The target is homoserine O-acetyltransferase from Lactobacillaceae.

Target sequence: MGCINILNGFSNNQHPAQDNAINLLVYNLMPNRLETEHQIISVLKRTPHNFNITFCRMASHHFRHADGGIIQKYATLAEIEQNHFDALLVTGAPLDQKKFTEVDYWEEFKKLLIWRKTHVKTSLFNCWSAWAAGSLDQILSGQALSNKICGVYRSNGFTMPHSRYFKIPTKAVSKSARILAEDAQIGATIVFDPRHNSYYLAGHFEYGTRTLAEEYQRDIQRGLNPQVPANYFDNQQRPHNTWQQSATKFYRQWLQQFSTN

Starting nanobody, numbered sequentially along the chain: QVQLQESGGGLVQPGGSLRLSCAASGDFFGIILAGWYRQAPGHQRELVAVKIGFFPADYTESVKGRFTISRDNARKMVYLQMNSLKPEDTAVYYCNAHVLIRPGNRFETEQYWGQGTQVTVSS

Co-folded model of the target and the binder:
Amino acid sequence: MGCINILNGFSNNQHPAQDNAINLLVYNLMPNRLETEHQIISVLKRTPHNFNITFCRMASHHFRHADGGIIQKYATLAEIEQNHFDALLVTGAPLDQKKFTEVDYWEEFKKLLIWRKTHVKTSLFNCWSAWAAGSLDQILSGQALSNKICGVYRSNGFTMPHSRYFKIPTKAVSKSARILAEDAQIGATIVFDPRHNSYYLAGHFEYGTRTLAEEYQRDIQRGLNPQVPANYFDNQQRPHNTWQQSATKFYRQWLQQFSTN
Amino acid sequence: QVQLQESGGGLVQPGGSLRLSCAASGDFFGIILAGWYRQAPGHQRELVAVKIGFFPADYTESVKGRFTISRDNARKMVYLQMNSLKPEDTAVYYCNAHVLIRPGNRFETEQYWGQGTQVTVSS
């Protein structure tokens, strides 16, 4: 278990950057920023690496409500564009029912993807960001769905939670990319593009044990009549986290390129 | 400039074994994806095995259980262990890699191929 130096954000721990650590840039596009920071940090703590984490936001995003302090706590690309990073992680966002061009920061997202090709060694895109980035990189396309894919699925030795209104059909993945995990019902779940050293996850390895339960309860309270998350509740209606070992395995395998032995 | 150099090919009887080696040299951060391809006379080059980062390897169906791709990152080596060889495995074998390099002040991923090594399985 390595040292995690959180240089900004809501989880800032006042640790200075460390020379022998992975410089990780995290674009946190999720609405509950502190929860998502904790989810990511929790997965990283299960790897053997040291990290220097910088959290980043989309400067062109329009806040409908109070910004919650994110403007002061997160960096923007313009502030760090001269820096180089070992890894980029871009979270999901609740945008998978919008057209890409309807997203207020779409032009900035495109700029991020261009910039990362020369300033970042490896990239990981989650959920909506995997669909958006994979489409922009022209290595996959998504199929919008009227019914949510919600639940826990195992494919190719990886168990992963999902909460999304799209799927990536296997045949919609470019021959220049590789499918590391796929399922007959929910499509490709892990895609790799060797030309940009980039990974595209359809789901959320970072989710906590209760995250799908909280989403389900929220949707019930909103009157949306949601389907029960698949493969998630046990016989006593308790959330069951079956993906923690897969999440740890994936992150260790992704980041092993930074091991010195 | 990155270079890939294969070795270990040769003549072997059916049922025999060979170990192909691929040495990567030059200035680079690491091998992102390594693969072995083969081409028999009159056929298109076909994928044999691929190793993506440190994820489990994948193999074409005709070699599963007989061939094993592996990597030694410290020595910048990629290997193909070929067991239970058949005449149908006769081909020129090529090492392929996607490699992370830094020309100037930019990161780039580039694809490289070796020159090939002949494997002949005599009936």

Every structure and every change in binding described here is a computational prediction, unconfirmed by measurement.

We begin with G53N, in the binder's CDR2, and this candidate ranks better than the starting design. Glycine makes no consistent contact with the target, whereas asparagine hydrogen-bonds to the target's Asn197 and Tyr199. Its short amide side chain probably suits these two polar partners, putting an idle position to work. The candidate becomes the incumbent.

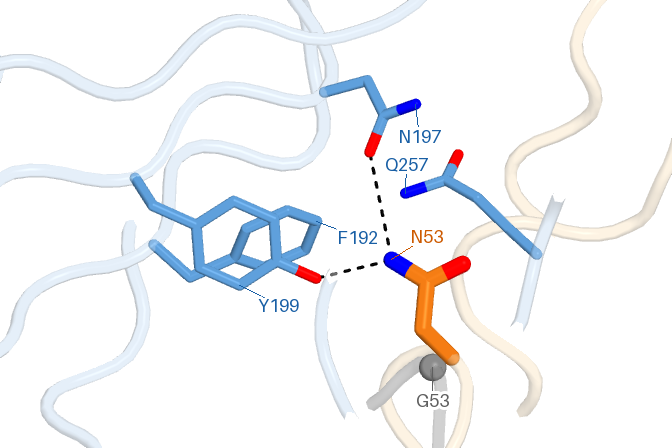
G53N near the target's Phe192, Asn197, Tyr199 and Gln257, with the old side chain in gray, the new one in orange and target residues in blue. Only one of the repeated predictions is pictured each time, with dashes for its possible hydrogen bonds; the discussion ignores those that don't recur across predictions.

With L33N, in CDR1, predicted affinity decreases sharply. The incumbent's leucine rests against Pro194 in a target loop, but with asparagine the complex cannot be modelled with confidence. A proline ring offers a nonpolar surface and no hydrogen-bond donor, so an amide is plausibly a poor partner. We keep Leu33.

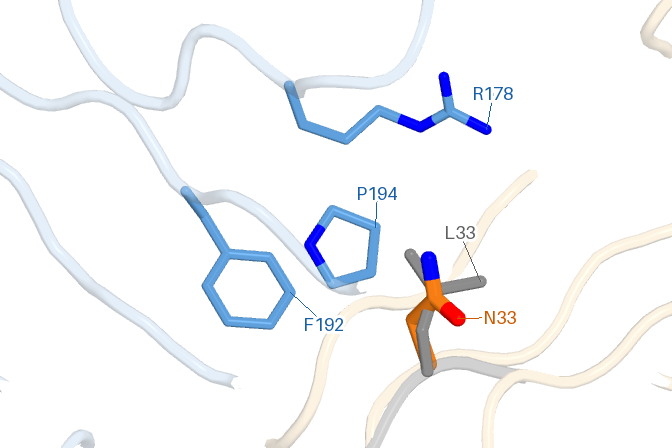
L33N with the target's Arg178, Phe192 and Pro194.

Now take F55Y, in CDR2, which scores far below the incumbent. The binder's Phe55 sits among the target's Phe158, Leu180, Tyr199, Phe250, Gln253 and Trp254, a largely hydrophobic pocket between strands and a helix. Tyrosine adds only a hydroxyl, yet no reliable pose emerges. The pocket may lack the room or the hydrogen-bond partner that this group needs.

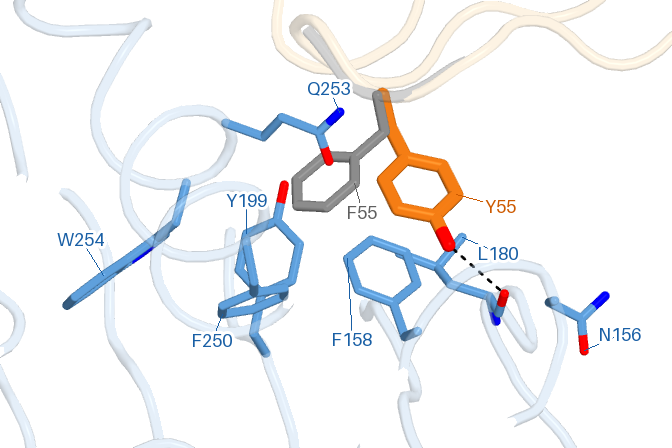
F55Y with the target's Phe158, Leu180, Tyr199, Phe250, Gln253 and Trp254.

In CDR3, N105F is disfavored by the calculation. Both asparagine and phenylalanine at this position make a backbone hydrogen bond to the target's His84, so the contacts do not explain the decline. The ring finds no new partner, and Asn105 stays.

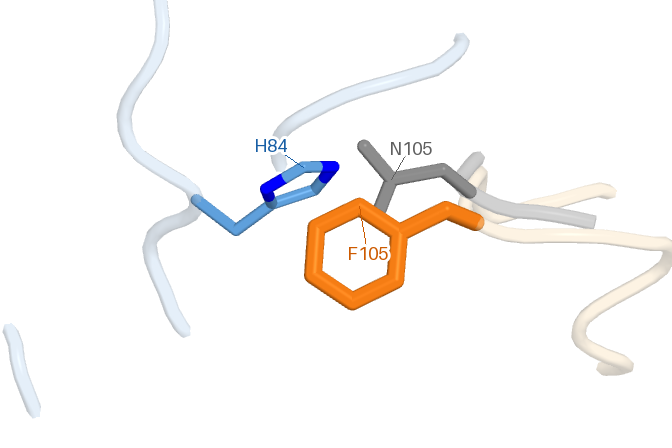
N105F beside the target's His84.

Back in CDR2, I52V is superior by the score. The incumbent's isoleucine touches the target's Arg178 and Phe192; valine retains both and also meets Leu180. Meanwhile, the binder's Ile32 trades its contact with the target's Phe192 for one with Pro194. Removing a single carbon may let the binder settle more closely against these strands. This is our new incumbent, carrying Asn53 and Val52.

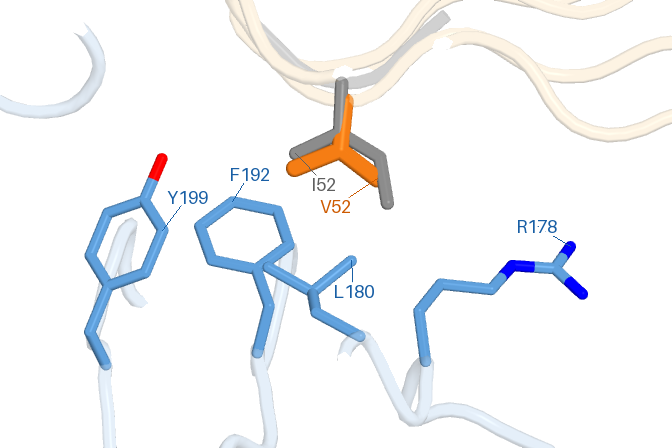
I52V with the target's Arg178, Leu180, Phe192 and Tyr199.

The substitution F55Q ranks far worse. Phenylalanine's contacts in the pocket around the target's Phe158, Phe250 and Trp254 give way to a complex too uncertain to interpret. Glutamine is flexible and polar, and burying its amide among hydrophobic side chains would likely be costly. Phe55 remains.

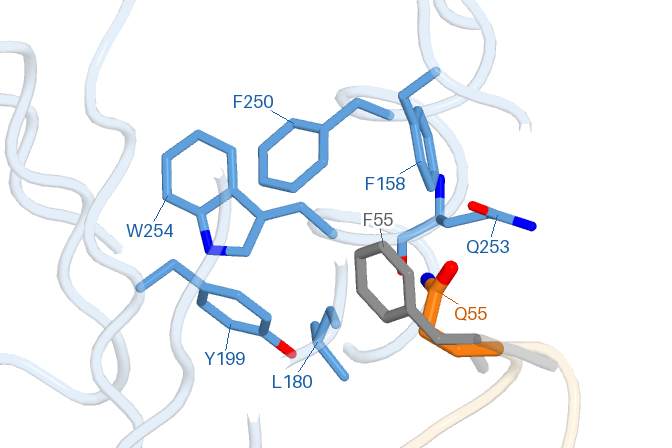
F55Q laid onto the earlier design's pose, among the target's Phe158, Leu180, Tyr199, Phe250, Gln253 and Trp254.

For F107Y, in CDR3, predicted affinity is essentially unchanged. Either ring lies against the target's His84, Thr118, His119, Val120 and Lys121, and the backbone-to-backbone hydrogen bond with Thr118 persists. Unlike the pocket around the binder's Phe55, this site seems to accommodate a hydroxyl, though without reward. The incumbent keeps phenylalanine.

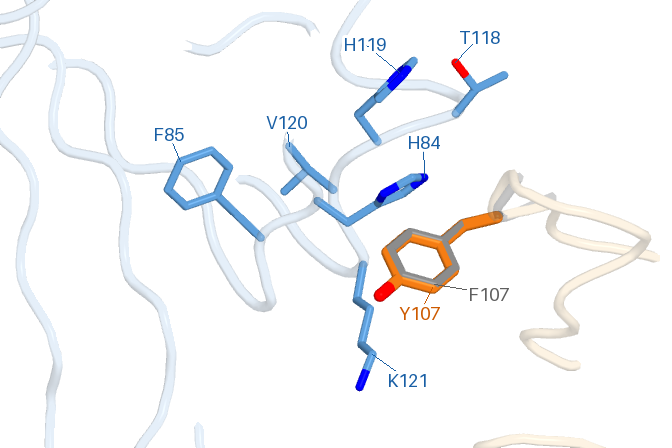
F107Y with the target's His84, Phe85, Thr118, His119, Val120 and Lys121.

Also in CDR3, T109V scores level with the incumbent. Threonine and valine have nearly the same shape, and each leans on the target's Arg195. In this design, then, the contact appears to depend more on shape than on the hydroxyl. We stay with Thr109.

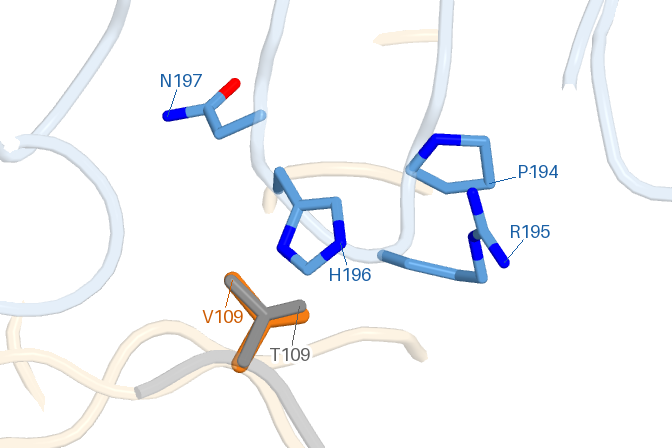
T109V beside the target's Pro194, Arg195, His196 and Asn197.

What about F29Y, in CDR1? The calculation has no real preference. Both rings contact the target's Lys121, whose long hydrocarbon stem can lie along an aromatic face. The added hydroxyl picks up no interaction with the target, and the substitution is not carried forward.

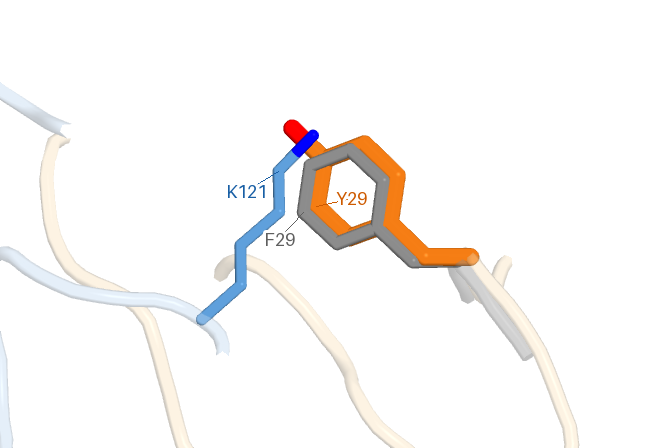
F29Y beside the target's Lys121.

V50P, in CDR2, is strongly disfavored by the calculation. Valine only grazes the target's Arg178, and proline has no lasting target contact. So small a loss hardly accounts for so large a decline. More likely, proline's constrained backbone and missing amide hydrogen disturb the stretch that supports the binder's Val52, Asn53 and Phe55. Valine is retained.

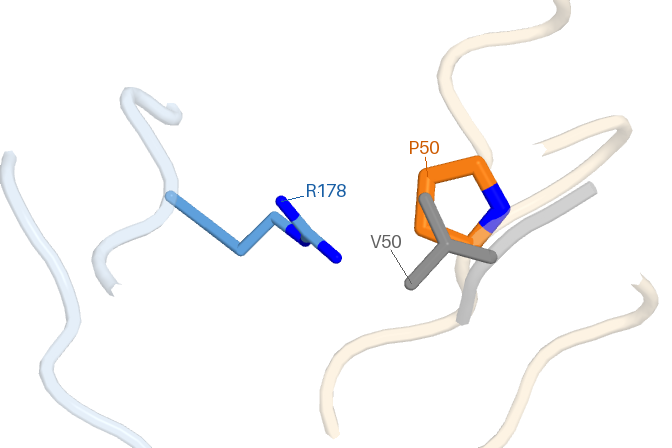
V50P near the target's Arg178.

Our next candidate, F55S, is far inferior by the score. Where phenylalanine spans the target pocket from Leu180 to Trp254, serine yields no trustworthy pose. It would presumably leave most of that space empty while introducing a hydroxyl. Tyrosine, glutamine and serine differ widely in size but all add polarity, which suggests that the pocket prefers a wholly nonpolar occupant.

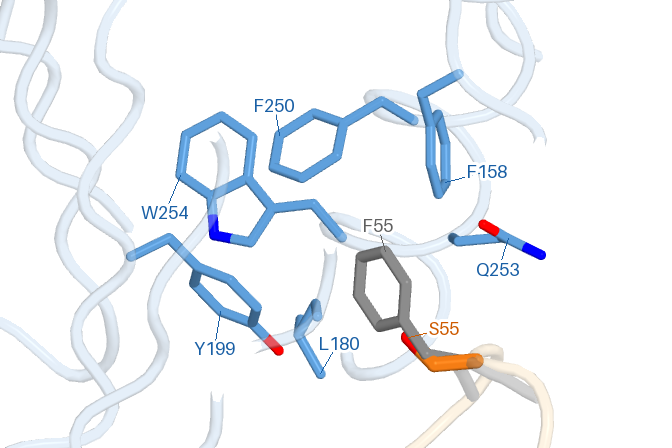
F55S laid onto the earlier design's pose, among the target's Phe158, Leu180, Tyr199, Phe250, Gln253 and Trp254.

With H98W, in CDR3, predicted affinity increases. Histidine touches only the target's Pro194, while the larger tryptophan covers Arg195 as well. Elsewhere, the binder's Thr109 gains hydrogen bonds to the backbone of those same two residues, and its Val52 reaches the target's Tyr199. The broad indole ring probably seats this target loop more snugly. Trp98 joins Val52 and Asn53 in the incumbent.

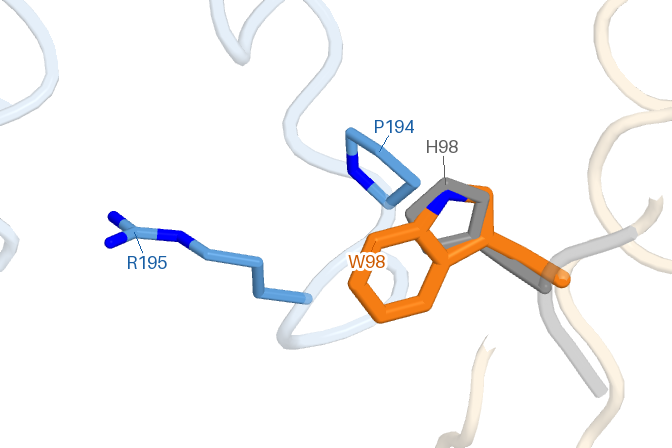
H98W with the target's Pro194 and Arg195.

F107Y returns, now alongside Trp98, and ranks about the same as the incumbent. Tyrosine again reproduces phenylalanine's contacts with the target's His84 and Thr118 through Lys121, including the backbone hydrogen bond. The hydroxyl thus looks neutral in both backgrounds, and Phe107 stays.

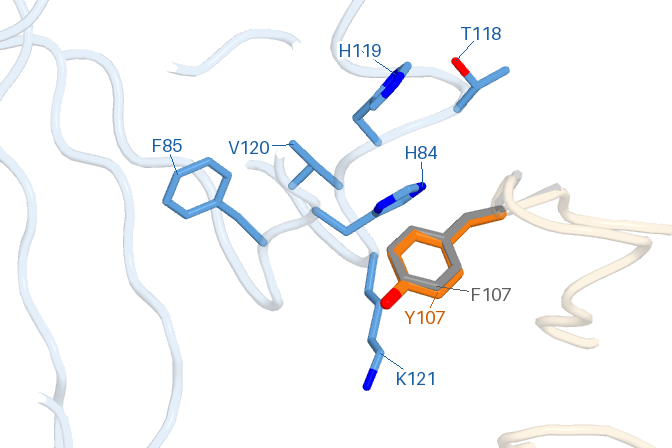
F107Y with the target's His84, Phe85 and Thr118 through Lys121.

L100Y, in CDR3, scores below the incumbent. Tyrosine contacts the target's Lys121 just as leucine does, but the binder's Phe29 loses its own contact with that lysine. The bulkier ring may crowd out a neighbor sharing the same partner, so we keep leucine.

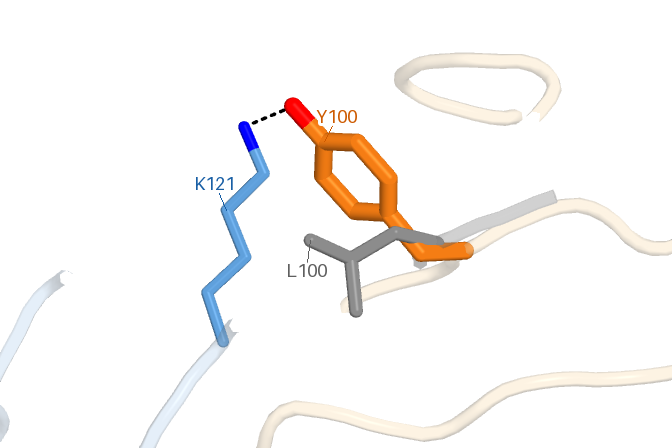
L100Y beside the target's Lys121.

For R102N, also in CDR3, the ranking hardly moves. Arginine merely brushes the target's His84, and asparagine makes no persistent contact. Neither the length nor the charge of this side chain appears to matter much, and the incumbent stands.

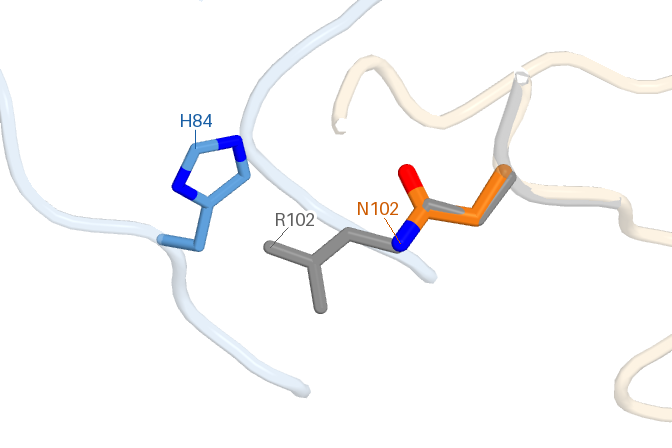
R102N near the target's His84.

The best design overall therefore combines G53N, I52V and H98W. It ranks far better than the starting nanobody, and its interface is predicted with confidence.

Final sequence: QVQLQESGGGLVQPGGSLRLSCAASGDFFGIILAGWYRQAPGHQRELVAVKVNFFPADYTESVKGRFTISRDNARKMVYLQMNSLKPEDTAVYYCNAWVLIRPGNRFETEQYWGQGTQVTVSS

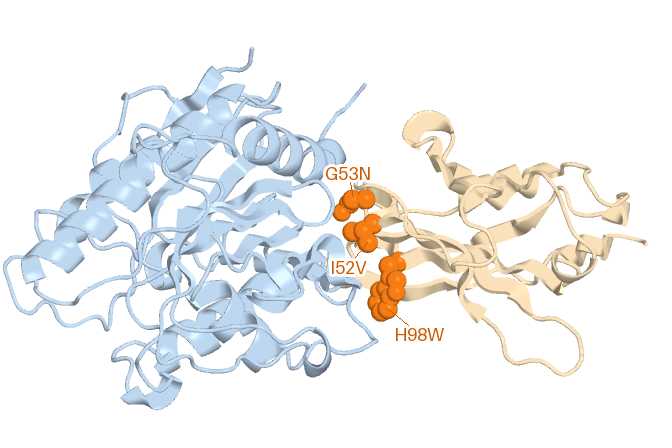
The final complex, with the target in pale blue, the binder in pale orange and side chains that differ from the start as orange spheres.

So what does this target want from a binder? The predictions favor phenylalanine at binder position 55, filling the pocket around the target's Phe158, Phe250 and Trp254. Nearby, they favor a compact valine at 52 against the target's strands, and asparagine at 53, which in the final model hydrogen-bonds to Tyr199. That model also places the binder's Phe54 against the target's Gln256 and Gln257, and its Asp58 in a salt bridge with Arg178, though neither position was varied.

Around the target's Pro194 and Arg195, the predictions favor leucine at binder position 33 and a broad tryptophan at 98. Threonine at 109 supplies hydrogen bonds to the target backbone; valine matched it only in a design where those bonds were absent. Toward the target's Lys121, leucine is preferred to tyrosine at 100, while phenylalanine and tyrosine serve equally at 29 and 107.

The substitutions to avoid, by these calculations, are above all polar side chains at binder positions 55 and 33 and proline at 50, followed by the aromatic replacements tried at 100 and 105.